Scientist: The starting design is an 88-residue minibinder against a phage integrase N-terminal SAM-like domain-containing protein from Bacillaceae.

Target: MKDTCYYREAWKRYQQDKKIEGYSSLTLKTYCFQYNLLLRFFGDIDMNEFNTDRLKEYLIRSGDHLKPSSLGHRIRCVKSLFRWSHEEGYTLKNPAAKLKEPKLGKRIPKFLSELEIEH

Starting design: MSREELENMTADIFYREYKELLGEEYLKRLEDEISREEFKELADLAMDNLEDEFDELMALPDYTEEDVKMLLDMVAARMIELKEERSR

Here is the predicted structure of the unmutated complex.
């Protein structure tokens, strides 16, 4: 099924599917925030008008002042939406497939530090 | 609220802004069930859990009152989740 689908409608269907899959209300609210950002940047365009270069431009311009962890969160949300869109047949390609999250600085998790002490 | 207040959100600022913007249902439920000290603790924890979302809002050159309302609603939702987790 390859009906044309605009961004707002795709988002509505995404939310419905993820709610059935058991995503919490909070998770969906945080993803809705990302939806609104994309909507402001591109408007309500046809889902097939998204491509990797446009998404990269969006991430660069919208994430200029973000910490790496916050940019990573935004990228994960974008990838989740467009992977879903491709899997459901709303887009011919997954334009987010090759997007990479930033590398985070090294941390020693608290529980790993505790294990090191015990050993 | 000012950008400075958003950057330095406290439980007192959250309570004030949420009451004005989102309505009292969540606050009344929380106020009836917890002390002021627990309210502050849950609000602080929820805001820490949502650090990325605060950062994302602050990065917008043109954020609106509606964006702030969404963020405050997320804080309240997380506070309720945290309260329920403690009860299990």
């Amino acid at each position: 099924m390859k009906d044309t689908c605009y961004y707002r409608e795709a988002w509505k269907r995404y939310q419905q599917d993820k709610k059935i899959e058991g995503y919490s209300s909070l998770t969906l609210k945080t993803y809705c925030f990302q939806y609104n950002l994309l909507l402001r940047f591109f408007g309500d365009i046809d889902m097939n008008e998204f491509n990797t270069d446009r998404l990269k431009e969006y991430l660069i311009r919208s994430g200029d002042h973000l910490k790496p962890s916050s940019l990573g969160h935004r990228i994960r949300c974008v990838k989740s939406l467009f992977r879903w869109s491709h899997e459901e047949g709303y887009t011919l390609k997954n334009p987010a497939a090759k997007l990479k999250e930033p590398k985070l600085g090294k941390r020693i998790p608290k529980f790993l530090s505790e294990l090191e002490i015990e050993h | 609220m000012s950008r400075e207040e958003l950057e330095n959100m406290t439980a007192d600022i959250f309570y004030r802004e949420y009451k004005e913007l989102l309505g009292e249902e969540y606050l009344k439920r929380l106020e009836d069930e917890i002390s002021r000290e627990e309210f502050k603790e849950l609000a602080d924890l929820a805001m820490d859990n949502l650090e990325d979302e605060f950062d994302e809002l602050m990065a917008l050159p043109d954020y609106t009152e509606e964006d702030v309302k969404m963020l405050l609603d997320m804080v309240a939702a997380r506070m309720i989740e945290l309260k329920e987790e403690r009860s299990r």

How does it sit?

Colleague: The structures here are computed, and so is every effect on binding, judged from how favorably a prediction rates the interface without any measurement. The binder uses its fourth and fifth helices and the loop between them. Helix 4 brings acidic residues to the target's K67, S69, S70 and H73. Helix 5 lies along the target's L26, K29, T30, C32 and F33, and reaches its R40. Between them, the binder's L57 and L60 meet the target's F33 and L37.

Scientist: Take L to E at position 60, in the binder's loop. The leucine rests against the target's L37.

Colleague: That is predicted to be deleterious. The design has no reliable placement on the target, so its contacts can't be read. A charged group is probably a poor partner for the target's leucine.

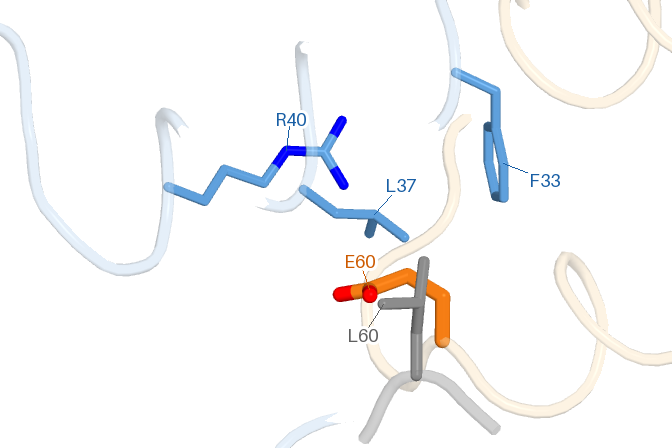
L to E at binder position 60 is shown near target F33, L37 and R40, with the old side chain gray, the new one orange and the target's residues blue. Here and below, any dashes link polar atoms that lie close in one sampled model; the text goes by what most predictions agree on, which may be fewer bonds.

Scientist: What about M to I at position 70? That helix 5 methionine touches the target's C32 and F33.

Colleague: The predicted effect is deleterious, and the binding arrangement becomes uncertain. Isoleucine is hydrophobic too, but it is shorter and branches near the backbone, so it may not fit where a flexible methionine does.

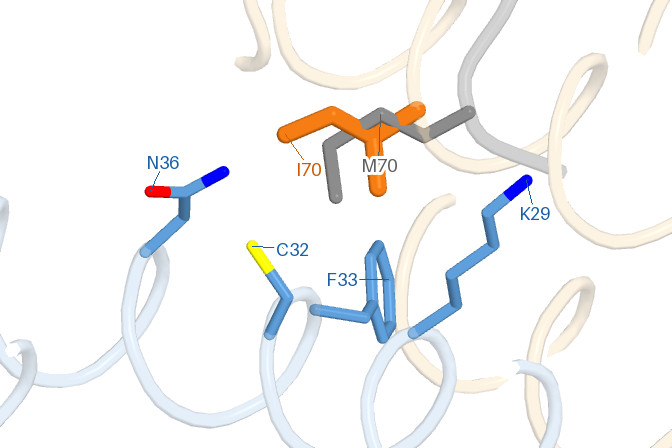
M to I at binder position 70 is shown with target K29, C32, F33 and N36.

Scientist: Back in the loop, what does L to A at position 60 do to the design, given leucine's contact with target L37?

Colleague: It is predicted to be deleterious, with no dependable pose. Since alanine and glutamate both fare worse, the likely requirement is enough nonpolar bulk to cover the target's L37.

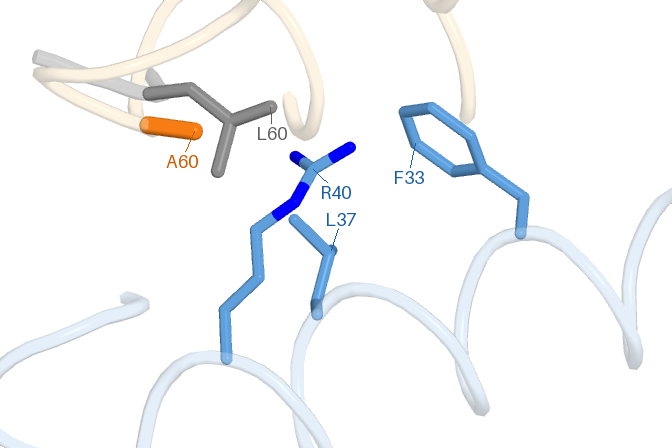
L to A at binder position 60 is shown with target F33, L37 and R40.

Scientist: On helix 4, the binder's E53 lies against the target's T30. How does E to L at position 53 fare?

Colleague: This substitution is predicted to be deleterious, and where the binder sits is left unclear. The site may prefer a polar side chain beside the threonine, though the contacts don't establish that.

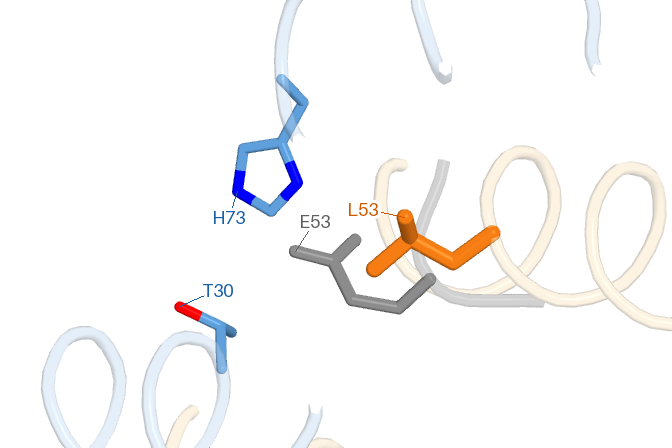
E to L at binder position 53 is laid onto the earlier design's pose, with target T30 and H73.

Scientist: And M to V at position 70, replacing the methionine that meets target C32 and F33?

Colleague: Deleterious, by the prediction, and again without a trustworthy pose. Valine shares isoleucine's early branch and is shorter still, which suggests that reach or flexibility matters here. The starting design remains the current lead.

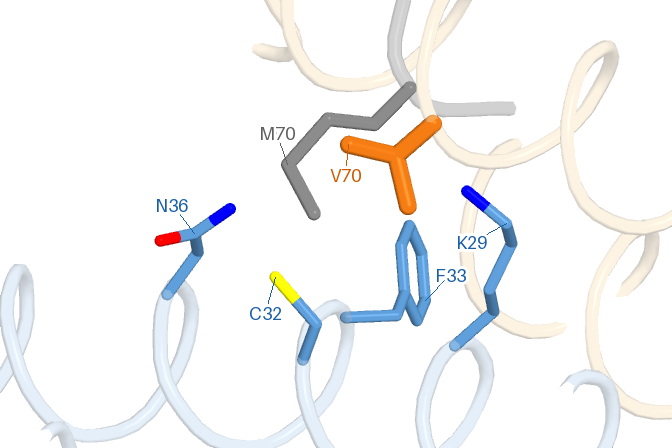
M to V at binder position 70 is shown with target K29, C32, F33 and N36.

Scientist: Consider E to Q at position 56 on helix 4. The glutamate hydrogen-bonds to the target's Q34 and H73 and touches its L66.

Colleague: That is predicted to be strongly beneficial, and this design becomes the current lead. Glutamine keeps those contacts, adds a hydrogen bond to the target's R74 and leans against its S70. The shape hardly changes, so a plausible reason is that an uncharged side chain is easier to tuck away from water beside the target's L66.

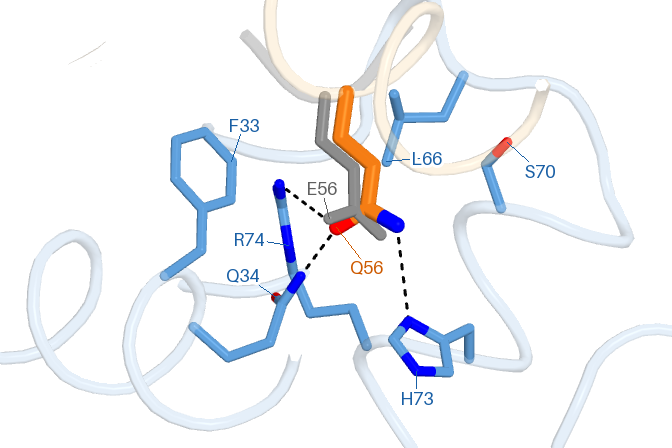
E to Q at binder position 56 is shown with target F33, Q34, L66, S70, H73 and R74.

Scientist: Building on that, what about R to F at position 78? The helix 5 arginine lies against the target's L26.

Colleague: The prediction is strongly deleterious, and no convincing complex emerges. A ring might seem a natural partner for leucine, but arginine can offer a flexible hydrocarbon stem while its tip stays in water. Phenylalanine may be too rigid or bulky for that role.

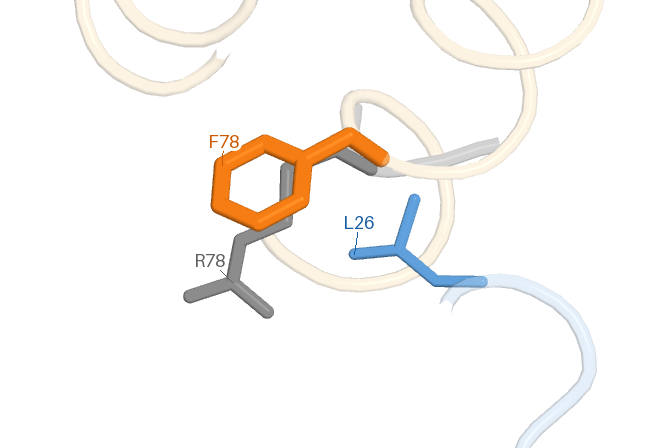
R to F at binder position 78 is shown with target L26.

Scientist: The binder's E81, a turn farther along, also touches target L26. What happens with E to L at position 81?

Colleague: It too is predicted to be strongly deleterious, with the placement in doubt. The contacts don't explain why, but at both positions a hydrophobic replacement does worse than the charged original.

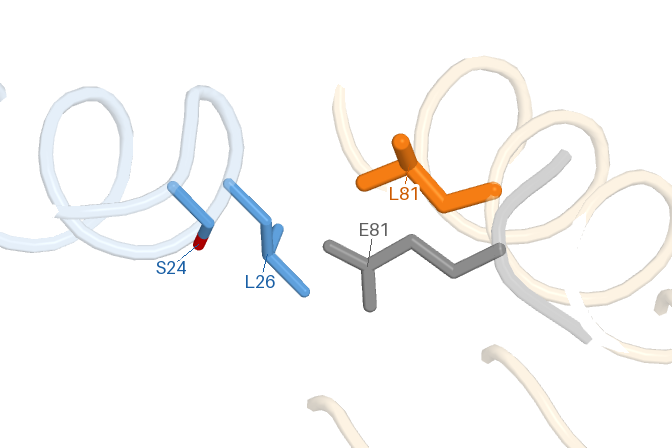
E to L at binder position 81 is laid onto the earlier design's pose, with target S24 and L26.

Scientist: How about D to E at position 55? This helix 4 aspartate touches the target's K67 and hydrogen-bonds to that residue's backbone and to target S70.

Colleague: The substitution is predicted to be neutral, so the lead keeps aspartate. Glutamate preserves those interactions and reaches the target's L66. Elsewhere, binder A77 gains contact with target L26, while binder D52 loses a hydrogen bond to target S70 and binder A59 leaves target L66. The gains and losses seem to cancel.

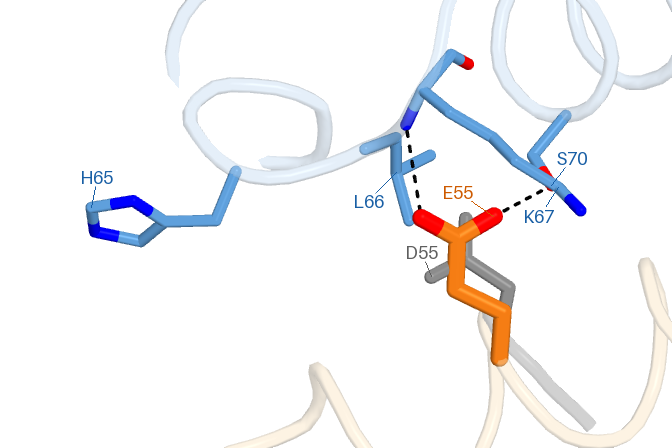
D to E at binder position 55 is shown with target H65, L66, K67 and S70.

Scientist: Now Q to I at position 56. The glutamine hydrogen-bonds to target Q34, H73 and R74, and touches target L66 and S70.

Colleague: That is predicted to be neutral, and glutamine stays. Isoleucine gives up the hydrogen bonds and nestles against the target's F33 and L66. Binder E53 picks up a hydrogen bond to target H73, while binder D52 loses its salt bridge to target K67 and binder D67 loses contact with target F33. With such different side chains doing about equally well, glutamine's advantage over glutamate probably owes more to shedding the charge than to any particular hydrogen bond.

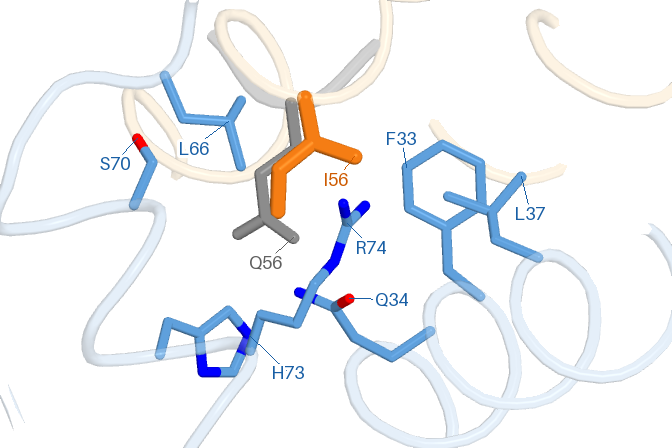
Q to I at binder position 56 is shown with target F33, Q34, L37, L66, S70, H73 and R74.

Scientist: What of D to L at position 52, also on helix 4? The aspartate forms a salt bridge with target K67 and sits against target S69 and S70, hydrogen-bonding to both.

Colleague: Here the predicted effect is deleterious. Leucine retains only a contact with the target's S69. It can neither pair with a lysine nor accept hydrogen bonds from serines through its side chain, which likely accounts for the loss.

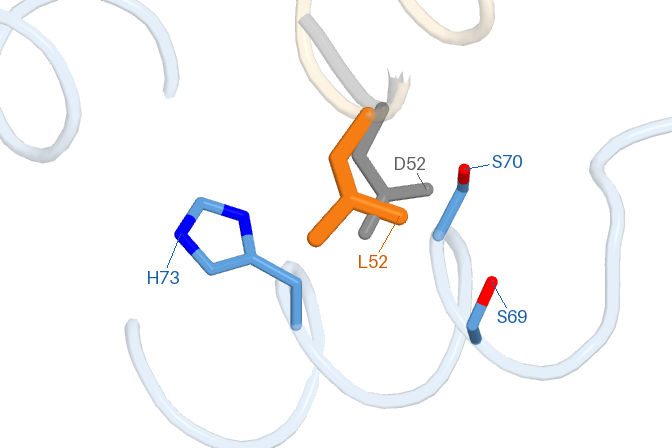
D to L at binder position 52 is shown with target S69, S70 and H73, with the old binder laid onto the new pose.

Scientist: On helix 5, the binder's M74 spans the target's L26, K29, T30 and F33. What does M to Q at position 74 do?

Colleague: It is predicted to be strongly deleterious, leaving no credible pose. Glutamine is about as long as methionine, so the trouble is probably its polar amide amid largely nonpolar surroundings.

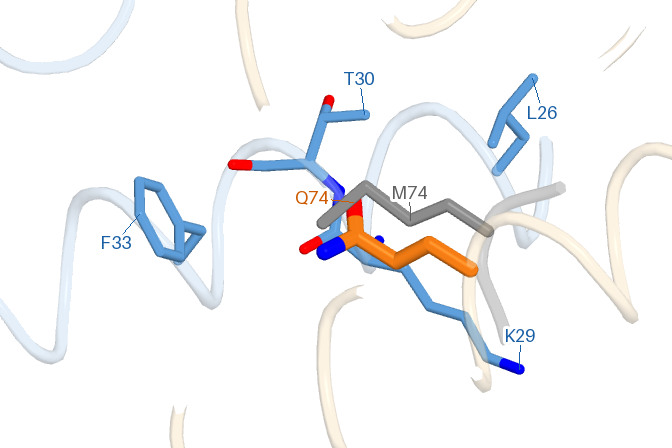
M to Q at binder position 74 is shown with target L26, K29, T30 and F33.

Scientist: And D to E at position 67? That helix 5 aspartate touches target F33 and forms a salt bridge with target R40.

Colleague: The design comes out worse: the substitution is predicted to be deleterious. Glutamate keeps the salt bridge, lies along the target's R40 and hydrogen-bonds to its N36, but leaves its F33. Binder D62 also pairs with target R40, and binder M70 meets target N36. The shorter acid may fit better beside the ring, although the contacts give no clear explanation.

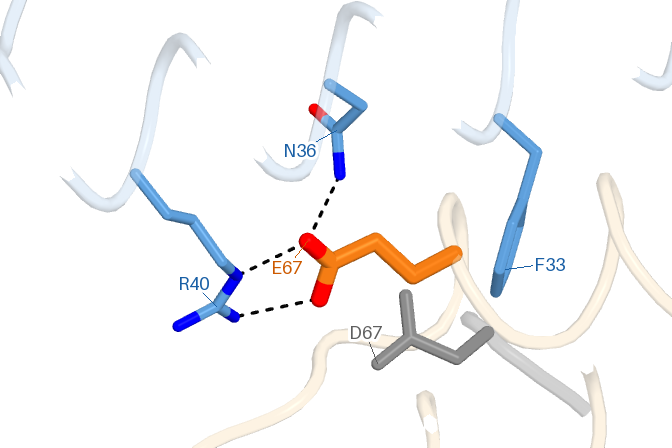
D to E at binder position 67 is shown with target F33, N36 and R40.

Scientist: Take E to D at position 51, where the helix 4 glutamate makes a salt bridge with target K67.

Colleague: This is predicted to be beneficial, and it joins Q56 in the current lead. Aspartate keeps the salt bridge. Binder D52 and Q56 each gain a backbone-involving hydrogen bond with target S70, and binder A77 meets target L26. The shorter side chain may let helix 4 settle more snugly.

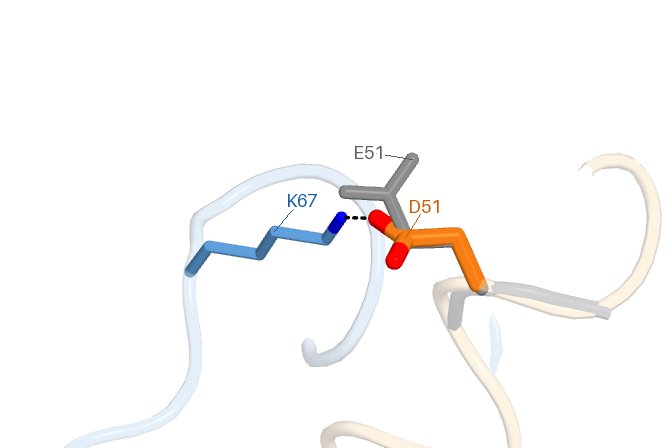
E to D at binder position 51 is shown with target K67.

Scientist: What about M to I at position 74, where the methionine touches target L26, K29, T30 and F33?

Colleague: The predicted effect is neutral, so methionine is retained. Isoleucine touches only the target's K29 and T30, while binder Y26 gains contact with target K29 and binder M70 with target N36. Set beside the glutamine result, this suggests that nonpolar character matters more here than exact shape.

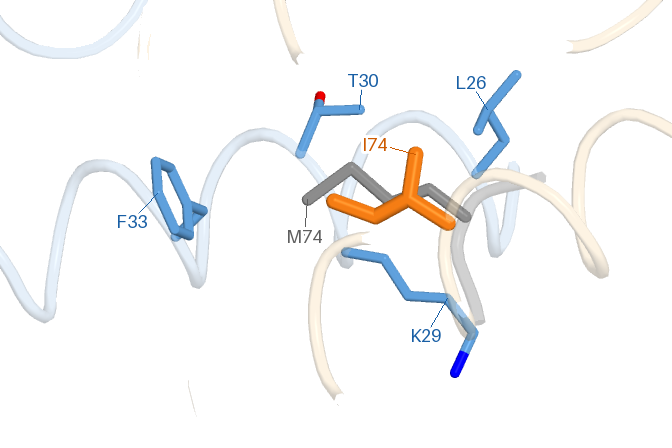
M to I at binder position 74 is shown with target L26, K29, T30 and F33.

Scientist: Then E to Q at position 53, the binder glutamate against target T30?

Colleague: It is predicted to be beneficial and is carried forward. Glutamine touches the same threonine, so the contacts don't reveal the cause. Because leucine did worse, albeit in the starting design, I infer that the site prefers a polar but uncharged side chain.

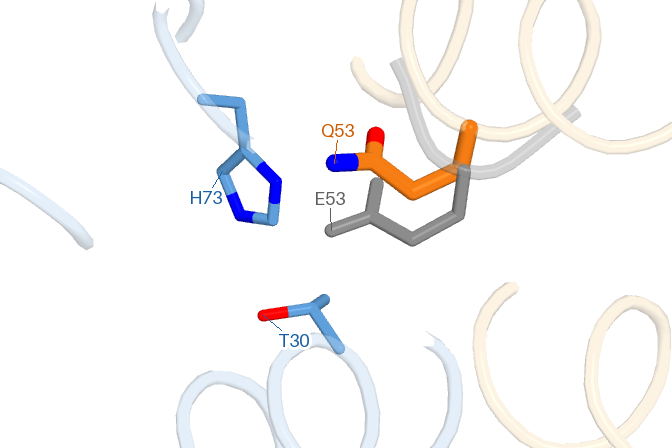
E to Q at binder position 53 is shown with target T30 and H73.

Scientist: Which design is best overall?

Colleague: The one combining E to D at position 51 with E to Q at positions 53 and 56. It is predicted to be far better than the start, with a confidently modelled interface that also reaches the target's K110 and F111.

Final design: MSREELENMTADIFYREYKELLGEEYLKRLEDEISREEFKELADLAMDNLDDQFDQLMALPDYTEEDVKMLLDMVAARMIELKEERSR

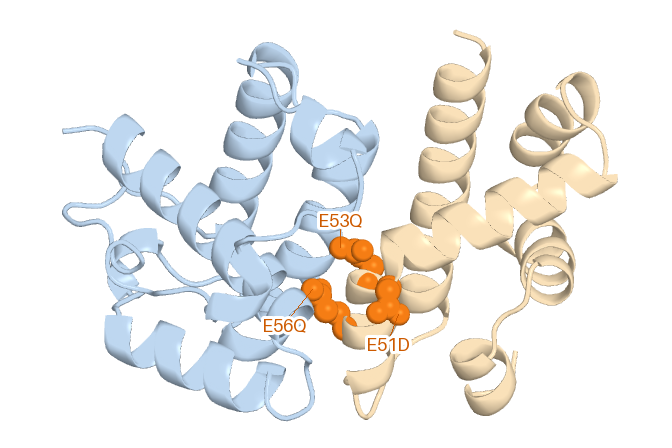
The whole final complex is shown with the target pale blue, the binder pale orange and the side chains that differ from the start as orange spheres.

Scientist: So what does this target want from a binder?

Colleague: The predictions favor acids facing its K67, S69 and S70: aspartate at binder positions 51 and 52, and either acid at 55. Aspartate is also preferred at binder position 67, opposite target R40. Nearby, they favor dropping the charge, with glutamine at binder position 53 and glutamine or isoleucine at 56.

Against the target's nonpolar stretch from L26 to L37, they favor leucine at binder position 60, methionine at 70, and methionine or isoleucine at 74. They argue against shrinking or charging position 60, placing short branched residues at 70, or making 74 polar. They also disfavor leucine at 52, 53 and 81 and phenylalanine at 78, so touching the target is not reason enough to make a binder residue hydrophobic.